# Fitting a minibinder to an HNH domain, swap by swap

A tryptophan juts from a helix of our target, a bacterial HNH domain-containing protein, into a patch of aromatic rings and positively charged side chains. Here we compare variants of a 63-residue minibinder that faces this patch.

Target sequence: MNKLAKLRIQSAIAQQGCCFYCGLKMIEPTLPELSQSSAPTRWRKFLRCTAEHLTARQQQGRDVAPNIVAACWWCNSRRHRGREEKAPDSLRYRQRVQSLMKKGCWHPAGRLVVDLHANHSR

Starting binder: YNMEFLKGFSDEEIKAKIRFMLTALDNGNEPMFDEEKSEDGRYYTDMFMYIYDNFHDLFVEAF

Here is the predicted structure of the unmutated complex.
Amino acid sequence: MNKLAKLRIQSAIAQQGCCFYCGLKMIEPTLPELSQSSAPTRWRKFLRCTAEHLTARQQQGRDVAPNIVAACWWCNSRRHRGREEKAPDSLRYRQRVQSLMKKGCWHPAGRLVVDLHANHSR
Amino acid sequence: YNMEFLKGFSDEEIKAKIRFMLTALDNGNEPMFDEEKSEDGRYYTDMFMYIYDNFHDLFVEAF
Repeated sequence: MNKLAKLRIQSAIAQQGCCFYCGLKMIEPTLPELSQSSAPTRWRKFLRCTAEHLTARQQQGRDVAPNIVAACWWCNSRRHRGREEKAPDSLRYRQRVQSLMKKGCWHPAGRLVVDLHANHSR
Repeated sequence: YNMEFLKGFSDEEIKAKIRFMLTALDNGNEPMFDEEKSEDGRYYTDMFMYIYDNFHDLFVEAF
């Protein structure tokens, strides 16, 4: 198992199988006790555990423990994909993601929470 | 990336694109999302994310 994969798994264990950004339980086959087991097939790609670089590789981020967290595919991809410039700061991005998750507006799989029990203020 | 061409489609055409992509996900066709382009010349991942952000109500209706 390569170094980046080990760092991913170590981070996932430290995070109790939850995405660093959105908090959803991820799918990591090497950690079945910490993996999401009930998500519909259509969302499993988006819940897949990935190695997230806090400082992006494009910005010279290294494959070392201080720079690696476990993040779901959706959060990792949305932070990095389609950007010509540098990725947003990791902590500001985390705050934005968590705010949108409370509204049910971030993760496609997060709609299960909205569908089952709406979080609304009266 | 430029996804403004999607604004020229009807709501039903956008929902059809959504359902096509959701069917691929249901079948585990993840390489399509990572490596392939639609007939409109856009990566499916980029199209999916754009529709999710900009046509969200139609996305929900297509579930």

All structures and binding effects below come from computer prediction, not laboratory measurement. Each variant is built on and judged against the working design, the best so far. Swaps always refer to binder residues.

## 1. Glu30→Gln and Tyr52→Phe

These swaps are predicted to leave binding on par with the starting design. In a binder loop, Gln30 stays against target Lys45 but gives up a salt bridge to Arg48. On helix 3, Phe52 keeps tyrosine's contacts with target Trp74, Trp106 and Pro108 and adds Cys105, His107 and Leu112. Neither the lost charge nor the lost hydroxyl seems essential. The start remains the working design.

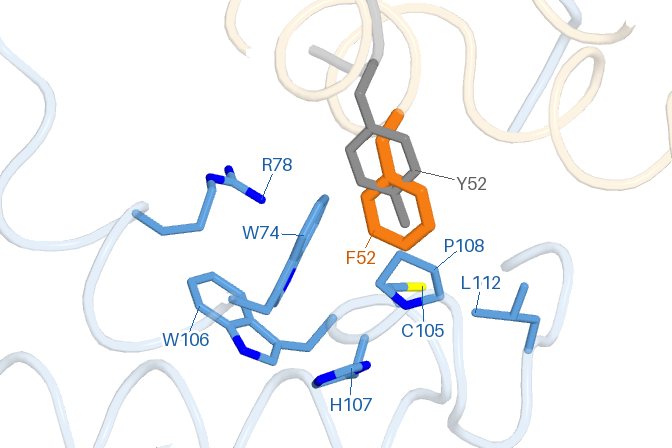
Tyr52→Phe, with the old side chain gray, the new one orange, and target residues including Trp74, Trp106 and Pro108 blue. Throughout, dashed lines are the polar contacts of just the one model drawn; the text goes by what most predictions agree on, which may be fewer bonds.

## 2. Leu25→Ser and Phe59→Leu

This pair is modelled as unfavorable for binding and is dropped. On helix 2, Leu25 touches target Arg42, Lys45 and Phe46, whereas serine reaches only Arg42. On helix 4, Leu59 loses phenylalanine's hold on target Trp43. Either loss of nonpolar contact could be responsible.

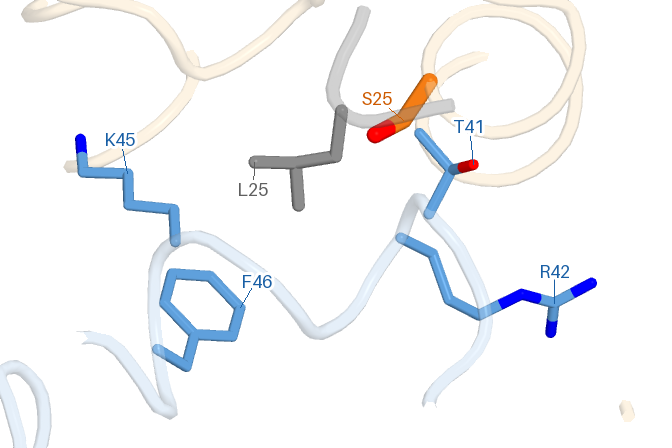
Leu25→Ser beside target Arg42, Lys45 and Phe46.

## 3. Tyr1→Ala and Tyr52→Ser

This variant is expected to bind far less tightly than the working design. It cannot be placed reliably on the target, so its contacts are unknown. Tyr1 normally touches target Gly82, while Tyr52 lies against Trp74, Trp106 and Pro108. The latter looks the greater loss, though the pair cannot prove it. Both tyrosines stay.

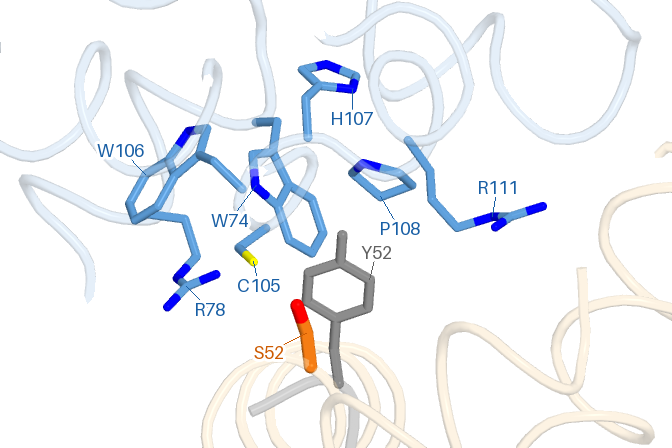
Tyr52→Ser beside target Trp74, Trp106 and Pro108.

## 4. Tyr52→Leu

Computed binding is far weaker with this single swap, so it is discarded. No dependable binding arrangement emerges. Leucine is hydrophobic but branched, which suggests that target Trp74, Trp106 and Pro108 need a flat ring against them.

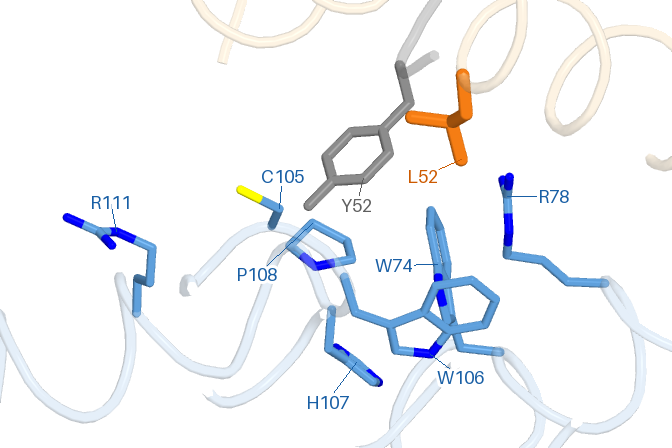
Tyr52→Leu with target Trp74, Trp106 and Pro108.

## 5. Leu25→Gln and Glu30→Gln

In predicted binding, these swaps leave the binder far behind the working design, which stands. The variant's position is uncertain. Since Gln30 is tolerated in variant 1, suspicion falls on Gln25, a polar amide replacing the leucine that meets target Phe46 and the long side chains of Arg42 and Lys45.

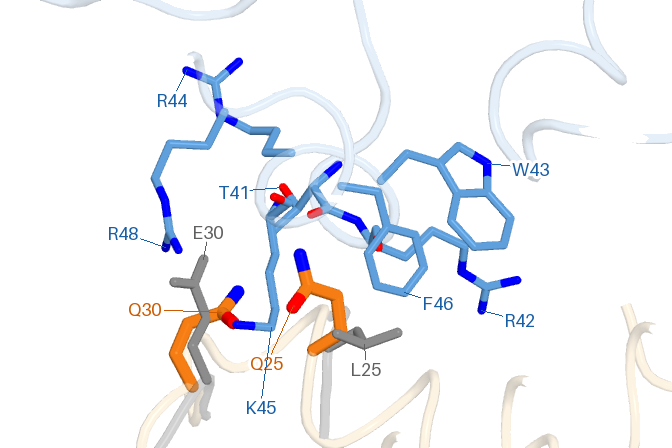
Leu25→Gln and Glu30→Gln laid onto the earlier design's pose, near target Arg42, Lys45, Phe46 and Arg48.

## 6. Asp46→Arg and Phe48→Glu

These helix 3 swaps are computed to be highly unfavorable for binding and are set aside. No trustworthy complex forms, but the old contacts suggest why. Binder Asp46 pairs with target Arg81, which arginine would repel. Binder Phe48 rests against target Phe46 and Trp74, where a charge would be costly to bury.

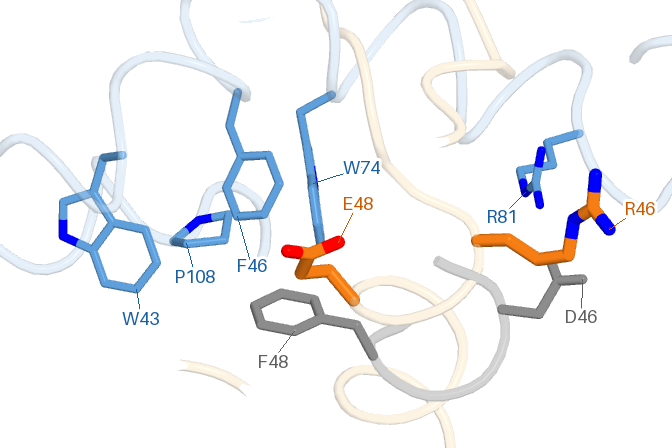
Phe48→Glu and Asp46→Arg laid onto the earlier design's pose, near target Phe46, Trp74 and Arg81.

## 7. Asp53→Arg

Taken alone, this swap is expected to loosen binding greatly, so Asp53 stays. The aspartate, on helix 3, forms a salt bridge with target Arg78. The variant has no reliable placement, plausibly because that attraction becomes repulsion.

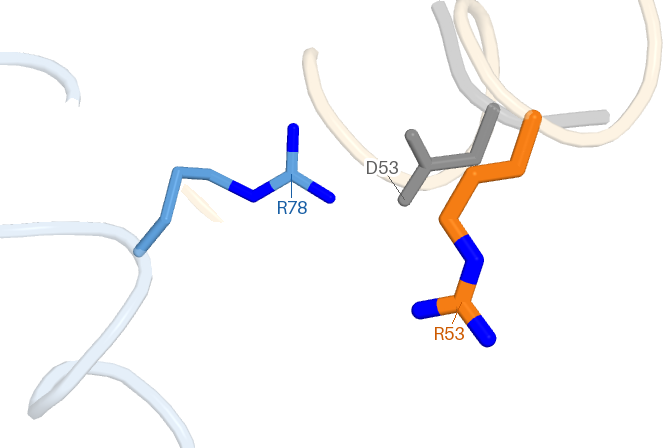
Asp53→Arg laid onto the earlier design's pose, opposite target Arg78.

## 8. Tyr50→Phe and Tyr52→Trp

This variant is predicted to bind more strongly and becomes the working design. Trp52 retains contact with target Trp74, Trp106 and Pro108, extends to Cys105 and His107, and hydrogen-bonds to the backbone of Cys105 and Trp106. Its broad ring and NH donor seem well suited to this target loop. Position 50 makes no lasting target contact either way, so Trp52 is the likelier contributor, though it is not tested alone.

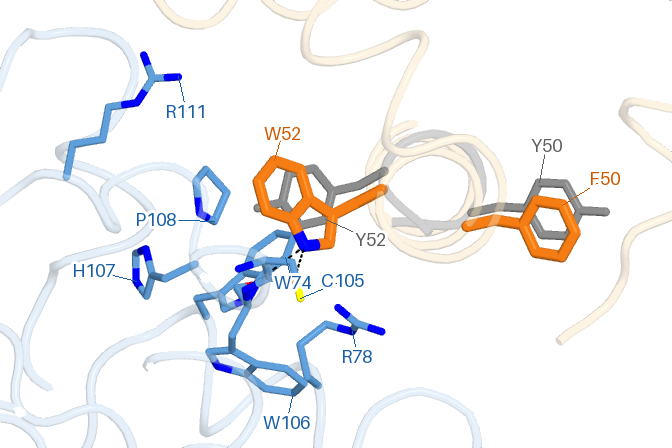
Tyr52→Trp and Tyr50→Phe, with target Trp74 and Cys105 through Pro108.

## 9. Thr45→Ala and Met49→Asp

For modelled binding, this pair is far inferior to the working design and is dropped. On helix 3, Thr45 touches target Trp73 and Arg81, while Met49 nestles among Trp73, Trp74, Ser77, Arg78 and Arg81. The new contacts cannot be resolved, but trimming one side chain and putting a charge beside the tryptophans could both hurt.

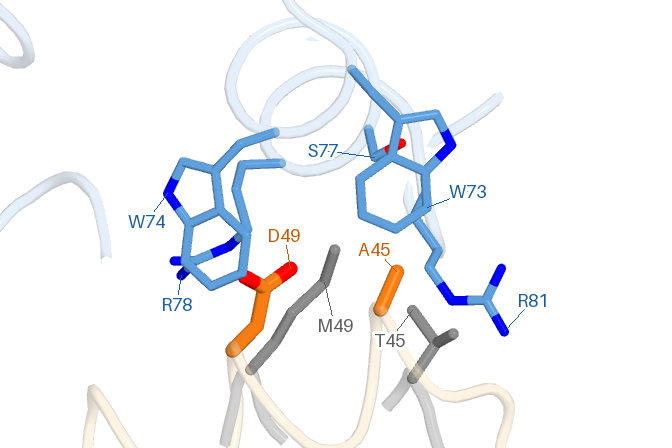
Met49→Asp and Thr45→Ala laid onto the earlier design's pose, near target Trp73, Trp74 and Arg81.

## 10. Asp34→Val and Met49→Tyr

These swaps are predicted to be very unfavorable for binding, and neither is kept. Loop residue 34 trades a salt bridge with target Lys45 for contact with Trp73. Tyr49 keeps target Trp74 and Arg78 and hydrogen-bonds to Ser77, but loses Trp73 and Arg81. Binder Glu30's bridge to target Arg48 also goes. A rigid ring may fit less well than flexible methionine, and the lost charge pairs may add to the cost.

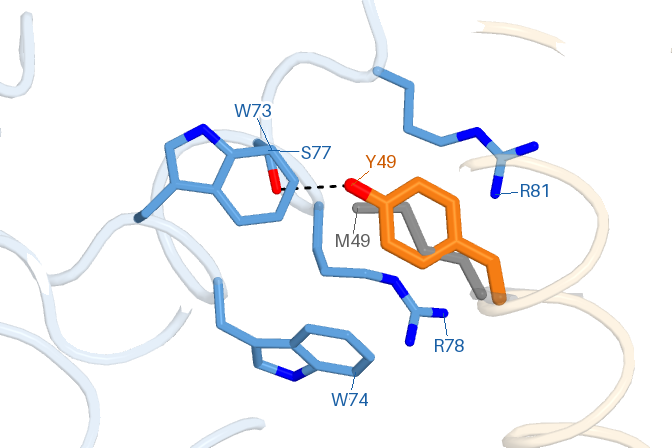
Met49→Tyr among target Trp73, Trp74, Ser77, Arg78 and Arg81.

## 11. Leu22→Tyr and Glu30→Ile

This variant is expected to bind less tightly, leaving the working design unchanged. On helix 2, Tyr22 meets target Arg42 and Trp43 just as leucine does. Ile30 loses glutamate's links to target Lys45 and Arg48, and neighboring loop contacts shift. The cost could lie there or in tyrosine's bulk.

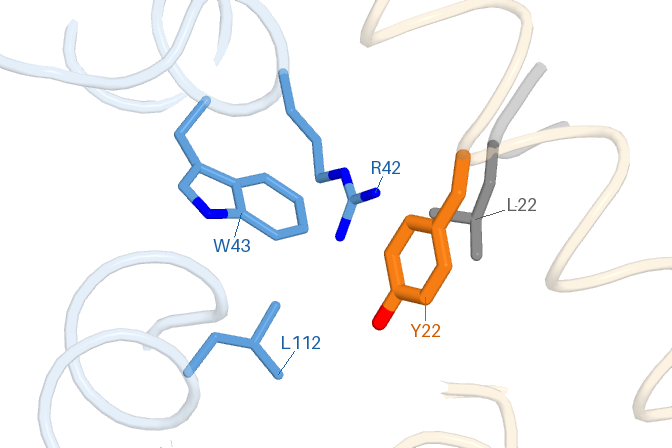
Leu22→Tyr beside target Arg42 and Trp43.

## 12. Glu30→Tyr and Asp53→Trp

Computed binding is much weaker than for the working design, so both acids stay. The swaps remove the partners of target Arg48 and Arg78, and no clear binding geometry remains. Variants 1 and 7 point to Asp53 as the more serious loss.

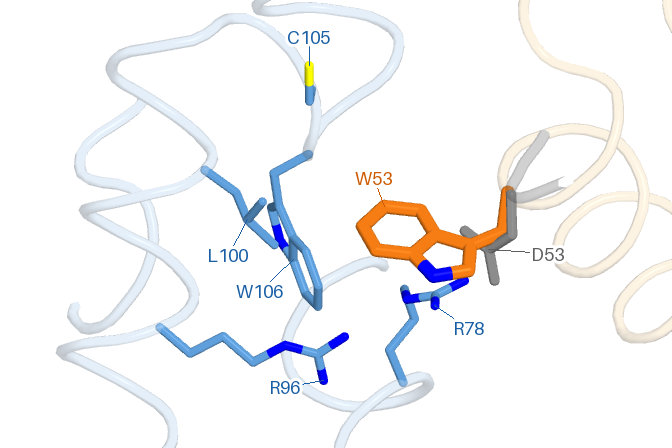
Asp53→Trp near target Arg78, Cys105 and Trp106.

## 13. Thr45→Met

In predicted binding, this swap makes the binder far superior, and it joins the working design. Met45 keeps threonine's contacts with target Trp73 and Arg81 and also reaches Phe46. The longer, nonpolar chain probably fills space between the aromatic rings. Nearby, binder Glu30 gains a hydrogen bond to the backbone of target Lys45, although binder Asp34 loses its salt bridge to that lysine.

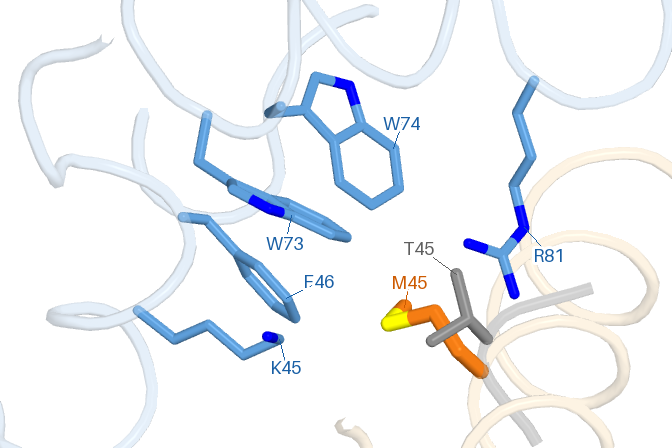
Thr45→Met with target Phe46, Trp73 and Arg81.

## 14. Trp52→Ser

This swap is modelled as strongly unfavorable for binding and is discarded. The binder finds no convincing position. Serine is presumably too small to cover target Trp74 and Cys105 through Pro108, reinforcing the case for a ring here.

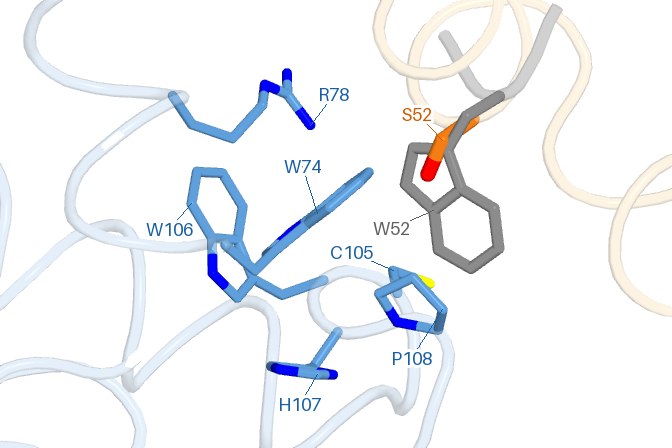
Trp52→Ser beside target Trp74, Trp106 and Pro108.

## 15. Phe33→Ile and Val60→Arg

Together, these swaps are expected to weaken binding, and neither is carried forward. In the binder loop, Ile33 only grazes target Lys45, which phenylalanine leans against. On helix 4, Val60 touches target Arg111, and its replacement brings a like charge close. Looser packing and repulsion are both plausible causes.

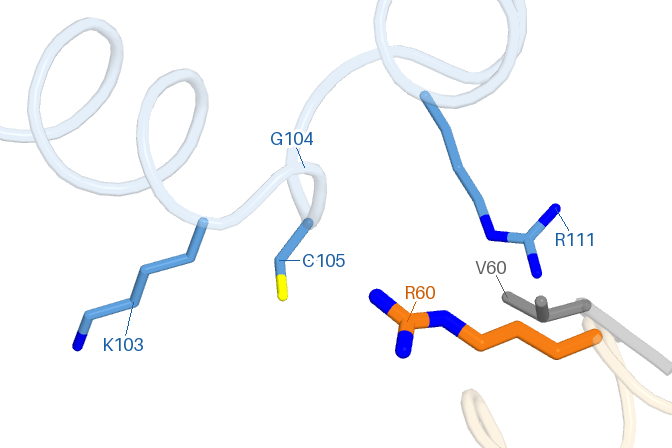
Val60→Arg near target Cys105 and Arg111.

## 16. Asp40→Glu and Phe63→Met

This variant is predicted to bind more strongly and becomes the working design. Neither acid at position 40 holds a target contact, and terminal Met63 meets target Trp43 and Arg111 as phenylalanine does. Elsewhere, target Arg81 gains a salt bridge with binder Glu35 and loses a hydrogen bond to the binder's backbone. These contacts do not clearly explain the gain.

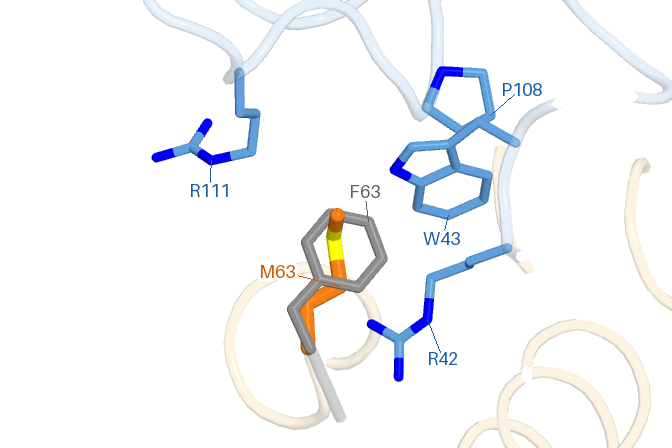
Phe63→Met beside target Trp43 and Arg111.

## The resulting design

The best design overall carries Asp40→Glu, Thr45→Met, Tyr50→Phe, Tyr52→Trp and Phe63→Met. Its interface is confidently modelled, and its predicted binding is far better than the start's.

Final binder: YNMEFLKGFSDEEIKAKIRFMLTALDNGNEPMFDEEKSEEGRYYMDMFMFIWDNFHDLFVEAM

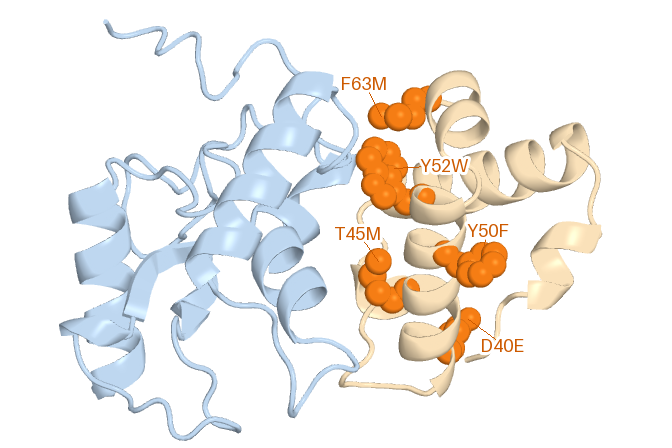
The final complex, with the target pale blue, the binder pale orange, and side chains that differ from the start as orange spheres.

## What this target wants

The predictions favor an interface carried by binder helix 3. Position 52 needs an aromatic ring, apparently best as tryptophan, against target Trp74 and the loop around Trp106. Methionine at binder position 45, reaching target Phe46 and Trp73, gives the clearest single gain. Paired swaps also support keeping binder Phe48 and Met49, with Leu25 supplying nonpolar contact from helix 2.

Around that core, the predictions favor acids facing the target's arginines, especially binder Asp53 opposite Arg78 and probably binder Asp46 opposite Arg81. They argue against small or nonaromatic side chains at position 52, polar or charged replacements at 25, 48 and 49, and positive charges facing target Arg78, Arg81 or Arg111.